The target is the ATP synthase epsilon chain.

Target sequence: MTTCPRRPSTWSAPSTKPSKRPRRWPPRRPSGRRRVTDNAVQFELVSPEKLLLSEDVEMVVVPGAEGDFGCLPGHAPMISTVRPGVIHVFEGGSVKTRIFVAGGFAEVTTSRCTVLAEEAVPLDEIDRTSVEKDLQDANEDIRDAGGNEVQLALAEARVATARAKLAAIDNLVYQ

Starting binder sequence: DKKDKRAFREIWRGFAAEVFLIKIGIEDKEERKRAIREAYEKYEKDVPDKYKDRFYEFYEIVVNR

All structures and effects on binding described here are computed, and however plausible, none has been measured.

The first design carries V62S in the binder's third helix and underperforms the starting binder by a wide margin in silico. Val62 rests against target Leu116, whereas with serine no reliable complex is predicted. A small polar side chain is probably a poor partner for that leucine.

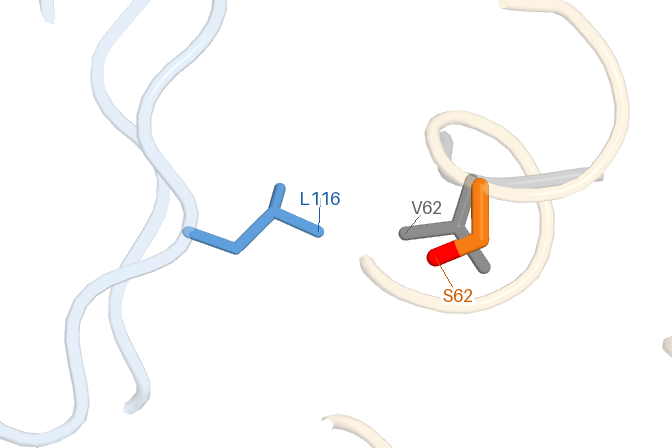
V62S beside target Leu116, with the old side chain gray, the new one orange and target residues blue. Dashes in these pictures mark polar contacts in a single prediction; the text counts only contacts that most of the models share.

With F20I in the first helix, the design underperforms the parent (the best design so far) in silico. Phe20 covers target Ile79, Ser80, Thr81 and Phe105. Isoleucine keeps Ile79 and Phe105 and reaches Leu116 in a shifted pose, but loses Ser80 and Thr81, suggesting that this patch needs the breadth of a ring.

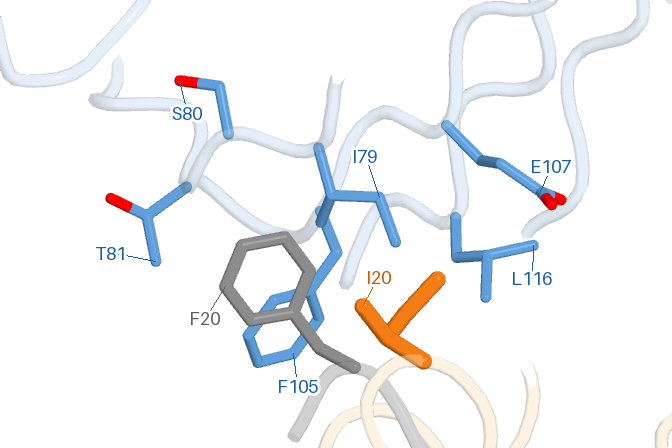
F20I with target Ile79, Ser80, Thr81, Phe105, Glu107 and Leu116.

R13K, also in the first helix, outperforms the parent in silico and is carried forward. Arg13 forms a salt bridge with target Glu118, while lysine only lies against that residue. The binder moves, and its Lys5 leaves target Glu49. These losses do not explain the gain, but the salt bridge appears dispensable.

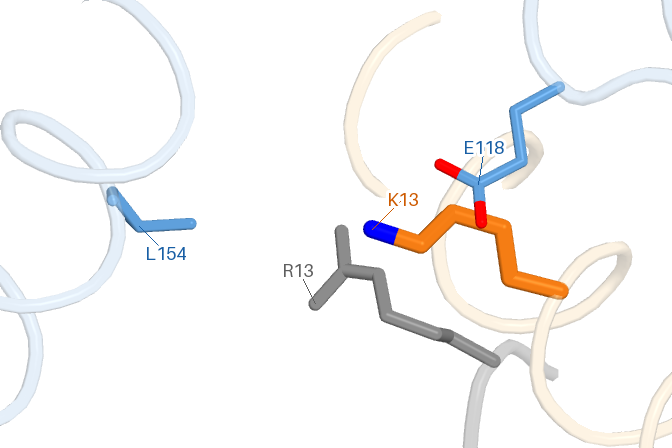
R13K with target Glu118 and Leu154.

Combining E10K, R54S and E57L gives a design that underperforms badly in silico. Binder Glu10 only grazes target Leu154, and lysine finds no lasting partner. Position 54 brushes target Pro48 and Glu49 with either side chain, and position 57 has no stable contact before or after. The pose shifts, but the contacts point to no single cause.

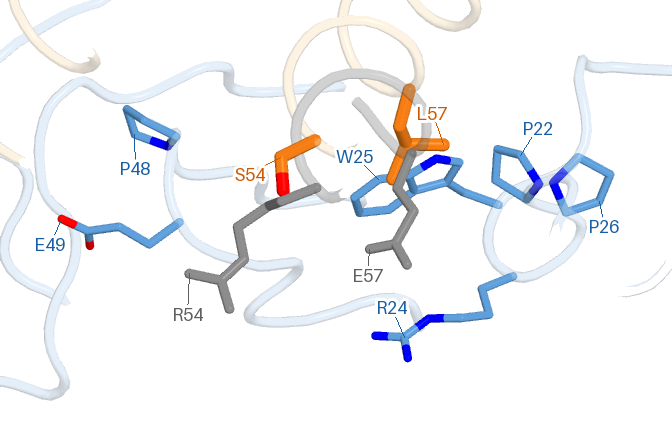
R54S and E57L with target Pro22, Arg24, Trp25, Pro26, Pro48 and Glu49.

A16V, in the first helix, underperforms the parent in silico. Valine touches target Phe105 just as alanine does, but the binder repositions: its Arg9 loses target Pro48, its Ala17 loses Phe105, and its Glu10 picks up target Leu154. In this parent, the branched side chain may nudge the helix out of place.

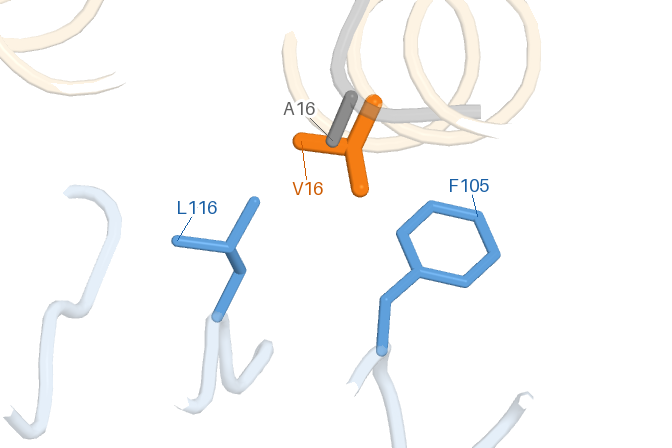
A16V with target Phe105 and Leu116.

Together, W12Y, A16V and R54S underperform the parent heavily in silico. Binder Trp12 lies across target Val46, Ser47, Pro48, Leu116, Ala117 and Glu118. Tyrosine adds hydrogen bonds to the backbone of Val46 and Ala117 but gives up Leu116, which binder Val16 now touches alongside Phe105. Ser54 loses the arginine's faint contacts, and binder Phe20 slips off target Ser80. No one mutation can be blamed.

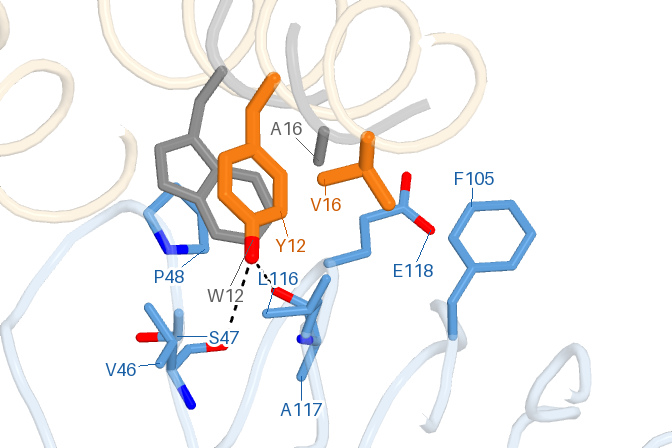
W12Y and A16V with target Val46, Ser47, Pro48, Phe105, Leu116, Ala117 and Glu118.

The design with F8Y, W12Y and F58A outperforms in silico and becomes the parent. Binder Tyr8 keeps the phenylalanine's contact with target Pro48 and adds a hydrogen bond to its backbone. Tyr12 bonds to the backbone of target Val46 and Ala117, this time retaining Leu116. Ala58 hardly reaches Val46 and Leu116, against which Phe58 sits.

In the new pose, binder Ala16 moves from target Phe105 to Leu116, Ala17 leaves Phe105, and Val19 and Lys23 meet it. Less bulk at position 58 may let the tyrosines settle against the target's backbone, though the gain belongs to the three mutations as a set.

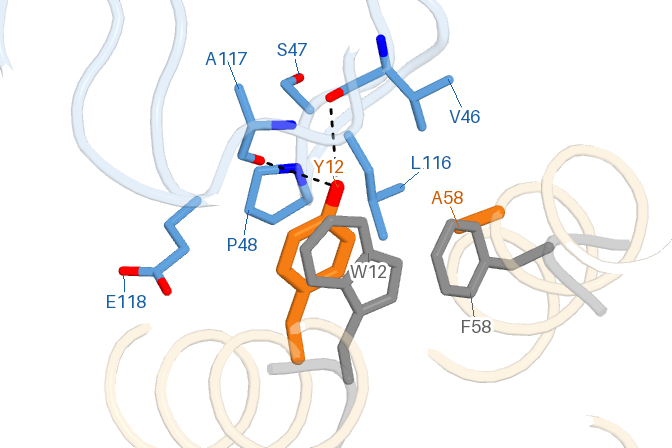
W12Y and F58A with target Val46, Ser47, Pro48, Leu116, Ala117 and Glu118.

Y8F, D28L and A58F together underperform drastically in silico. No dependable pose emerges. Phe8 lacks the hydroxyl for bonding to target Pro48, Phe58 restores bulk near target Val46 and Leu116, and Leu28 replaces a loop residue with no regular target contact. Tyr12 may depend on the changes at 8 and 58, but the loop mutation clouds that reading.

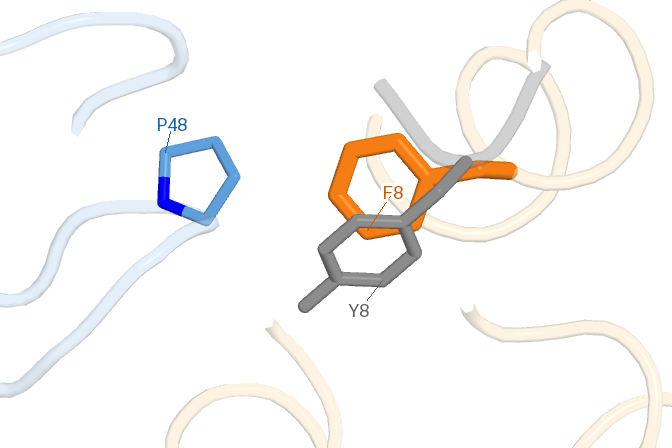
Y8F near target Pro48, with the variant laid onto the parent's pose.

On this parent, A16V performs about the same as alanine in silico and is not kept. Valine adds target Phe105 to the existing contact with Leu116, while the pose shifts and binder Tyr12 loses its packing against target Leu116 and Ala117. The gain and losses may cancel.

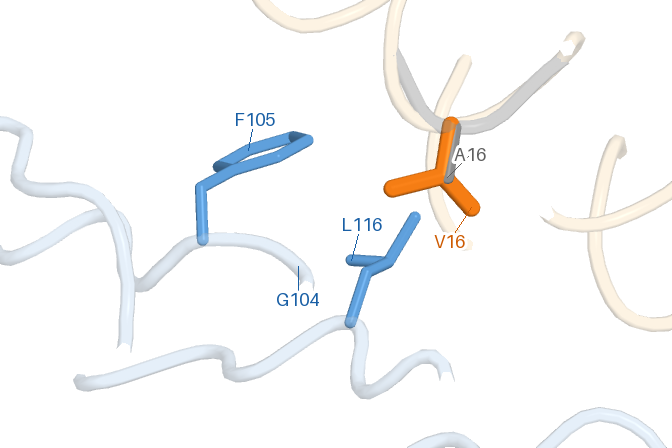
A16V with target Gly104, Phe105 and Leu116, the parent laid onto the variant's pose.

The V62K design severely underperforms in silico. Where binder Val62 contacts target Leu116, lysine yields no credible complex. As with serine, the likely trouble is a polar group at a hydrophobic contact.

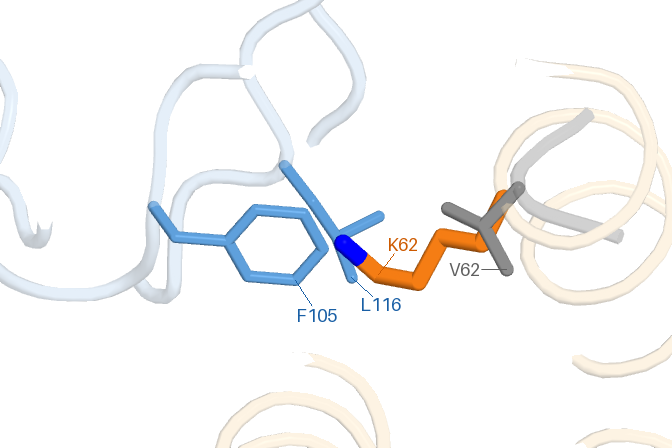
V62K near target Phe105 and Leu116, with the variant laid onto the parent's pose.

R9N, A16W and R54E, made together, underperform the parent by a large margin in silico. The complex can no longer be placed with confidence, and each mutation offers a possible reason. Asn9 cannot make the arginine's salt bridge with target Glu49, and Trp16 may crowd target Leu116. Glu54 puts a negative charge beside Glu49, whose backbone binder Arg54 bonds to in the parent.

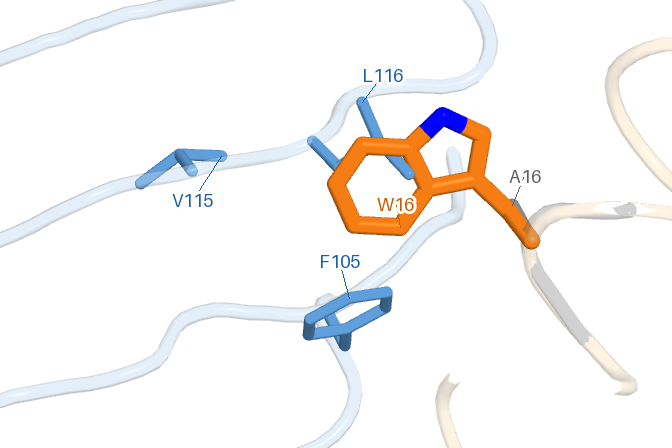
A16W near target Phe105, Val115 and Leu116, with the variant laid onto the parent's pose.

A58L, in the third helix, underperforms in silico. Leucine touches target Val46 and Leu116 as lightly as alanine does, and the binder shifts. Its Tyr12 loses target Leu116 and Glu118, and its Val19 loses Phe105. New contacts, from binder Arg9 to the Glu118 backbone and from Ala16 and Ala17 to Phe105, seem not to compensate. The extra bulk probably disturbs the seating of Tyr12.

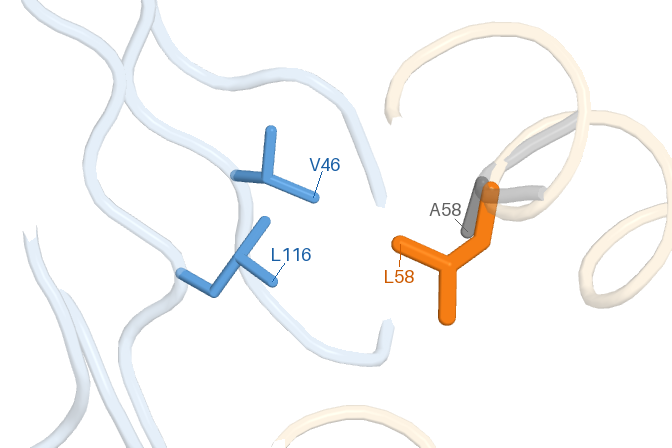
A58L with target Val46 and Leu116, the parent laid onto the variant's pose.

Repeated on the current parent, F20I underperforms sharply in silico. Binder Phe20 still spans target Ile79, Ser80, Thr81 and Phe105, and isoleucine now gives no trustworthy pose. Hydrophobicity alone appears insufficient here in either parent.

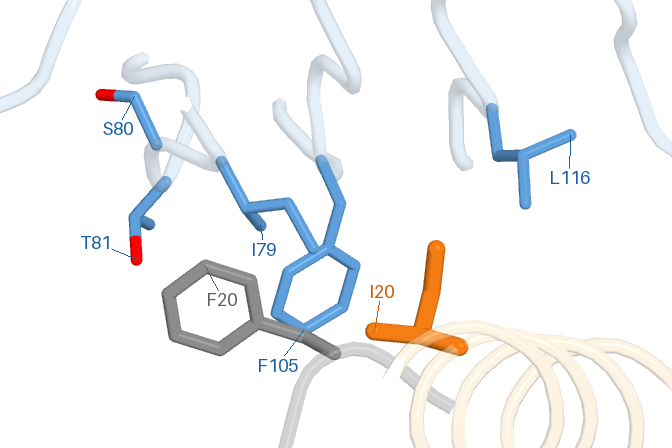
F20I with target Ile79, Ser80, Thr81, Phe105 and Leu116.

With R6Y near the start of the first helix, the design greatly underperforms in silico. Arg6 has no persistent partner, while tyrosine leans on target Arg158. The pose changes and binder Lys23 loses target Phe105, so the new contact may draw the helix away from a better position.

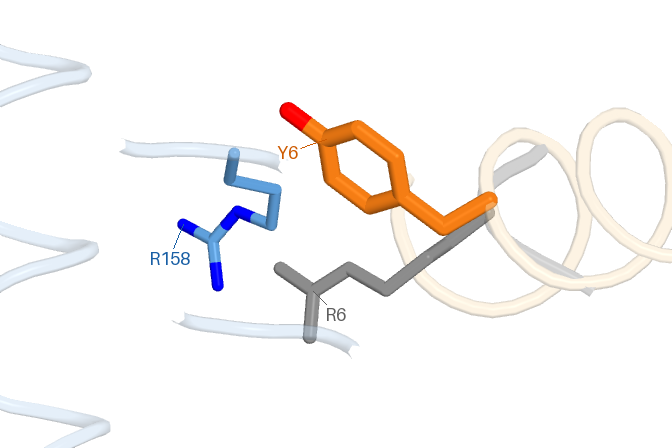
R6Y with target Arg158, the parent laid onto the variant's pose.

R9D underperforms the parent very strongly in silico. Binder Arg9 lies against target Pro48 and pairs with Glu49, and with aspartate no convincing complex forms. Reversing the charge probably turns attraction to Glu49 into repulsion.

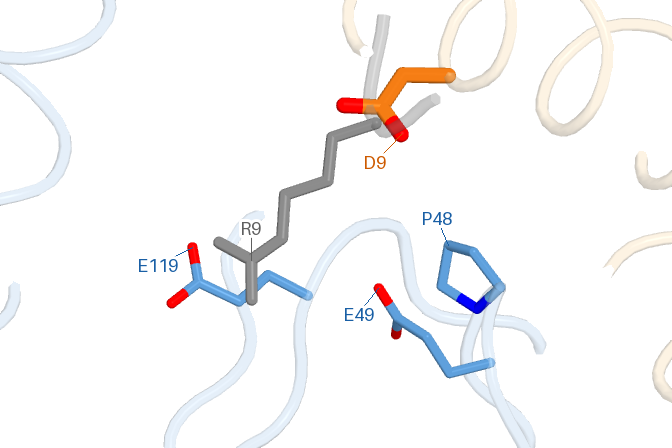
R9D with target Pro48, Glu49 and Glu119.

A design carrying F20N, A58Y and R65Q underperforms by a long way in silico. Its placement on the target is uncertain. Asn20 removes the ring from the patch around target Ile79 and Phe105, and Tyr58 adds bulk near Val46 and Leu116. Gln65 gives up the binder's terminal salt bridge to target Glu44, although it also removes a like charge beside target Arg112. The effects cannot be separated.

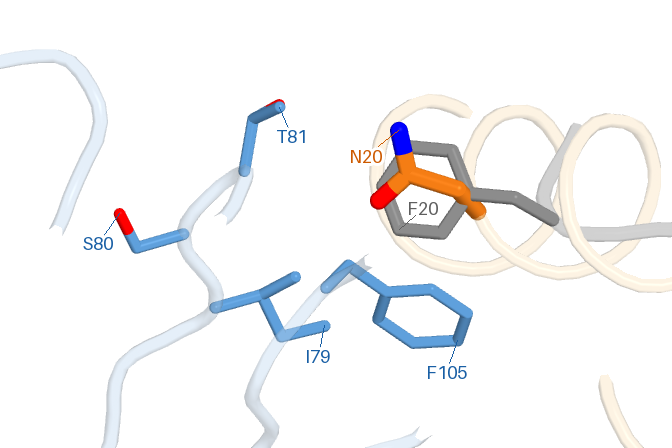
F20N with target Ile79, Ser80, Thr81 and Phe105.

On its own, R54S outperforms the parent in silico and is adopted. Like the arginine, serine touches target Glu49 and hydrogen bonds to its backbone, and binder Glu57 gains a bond to the backbone of target Leu51. The shorter side chain may let the third helix approach more closely. Earlier designs containing R54S had another parent and additional mutations, so they say little about serine itself.

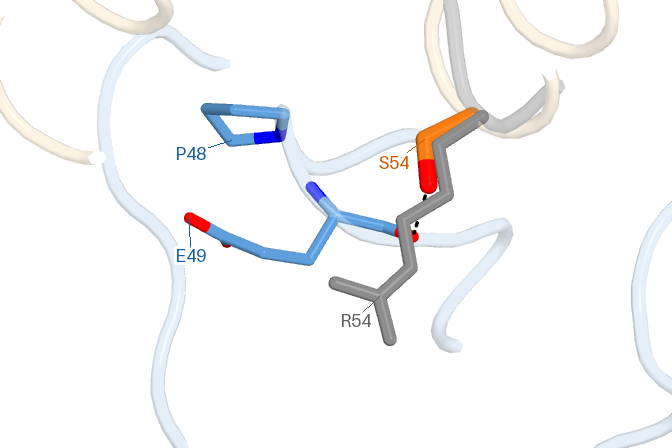
R54S with target Pro48 and Glu49, the parent laid onto the variant's pose.

Y40P, in the binder's second helix, leaves the design underperforming substantially in silico. Neither side chain holds a contact with the target, yet the pose moves. Binder Tyr12 loses target Leu116 and Ala117, including the hydrogen bond to the latter, and binder Arg6 nears the like charge of target Arg158. Binder Arg9 gains a salt bridge with target Glu119, and Ala16 reaches Phe105. Proline probably distorts a helix that supports the binding face.

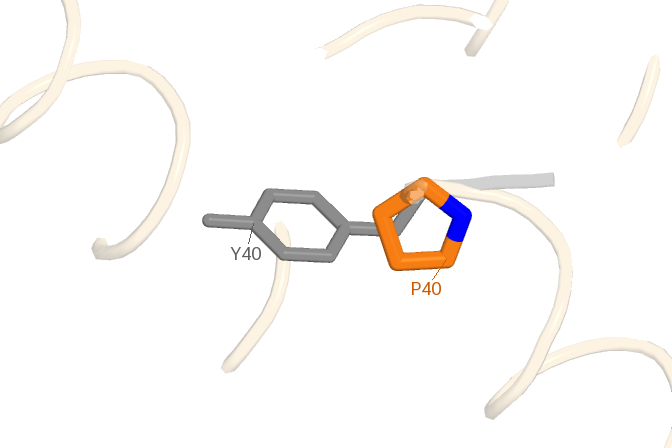
Y40P with no target residue close enough to draw, the parent laid onto the variant's pose.

Added to the parent with Ser54, A16V comes out about level in silico and is not retained. Valine again touches target Phe105 as well as Leu116, while binder Tyr12 loses Leu116 and its hydrogen bonds to target Val46 and Ala117. Extra contact at position 16 seems to come at the tyrosine's expense.

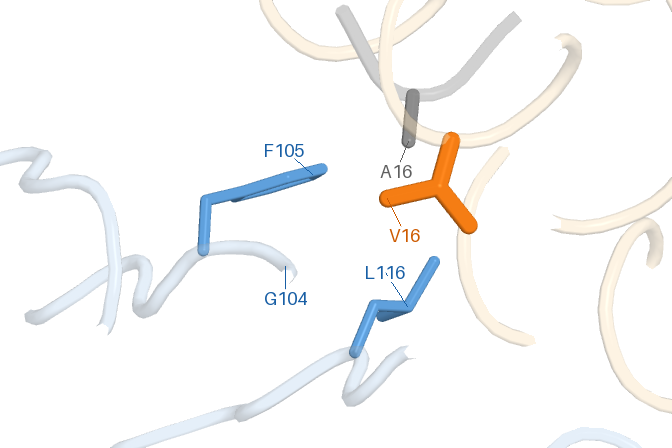
A16V with target Gly104, Phe105 and Leu116.

The best design overall carries F8Y, W12Y, R13K, R54S and F58A. It far outperforms the starting binder in silico, and its interface is predicted with confidence.

Final binder sequence: DKKDKRAYREIYKGFAAEVFLIKIGIEDKEERKRAIREAYEKYEKDVPDKYKDSFYEAYEIVVNR

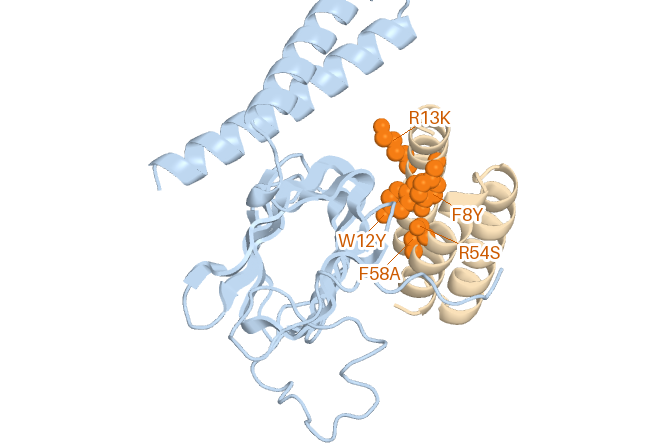
The final complex, with the target pale blue, the binder pale orange and side chains that differ from the start as orange spheres.

The predictions favor a binder that covers the target's hydrophobic strands and hydrogen bonds to the backbone beside them. Phenylalanine at binder position 20 suits the patch of target Ile79, Ser80, Thr81 and Phe105, and nonpolar valine at 62 suits target Leu116. Tyrosines at 8 and 12, favored as a set with alanine at 58, reach the backbone of target Pro48, Val46 and Ala117. Arginine at 9 complements target Glu49, serine at 54 bonds to that residue's backbone, and lysine is preferred to arginine at 13. Binder Lys23 and Arg65 pair with target Glu107 and Glu44, though neither is tested alone.

The predictions disfavor polar side chains at binder position 62, loss of the ring at 20, a negative charge at 9, tyrosine at 6 and proline at 40. They also favor keeping positions 16 and 58 small: valine at 16 brings no benefit, and leucine at 58 is a setback, perhaps because each unseats the residues around it.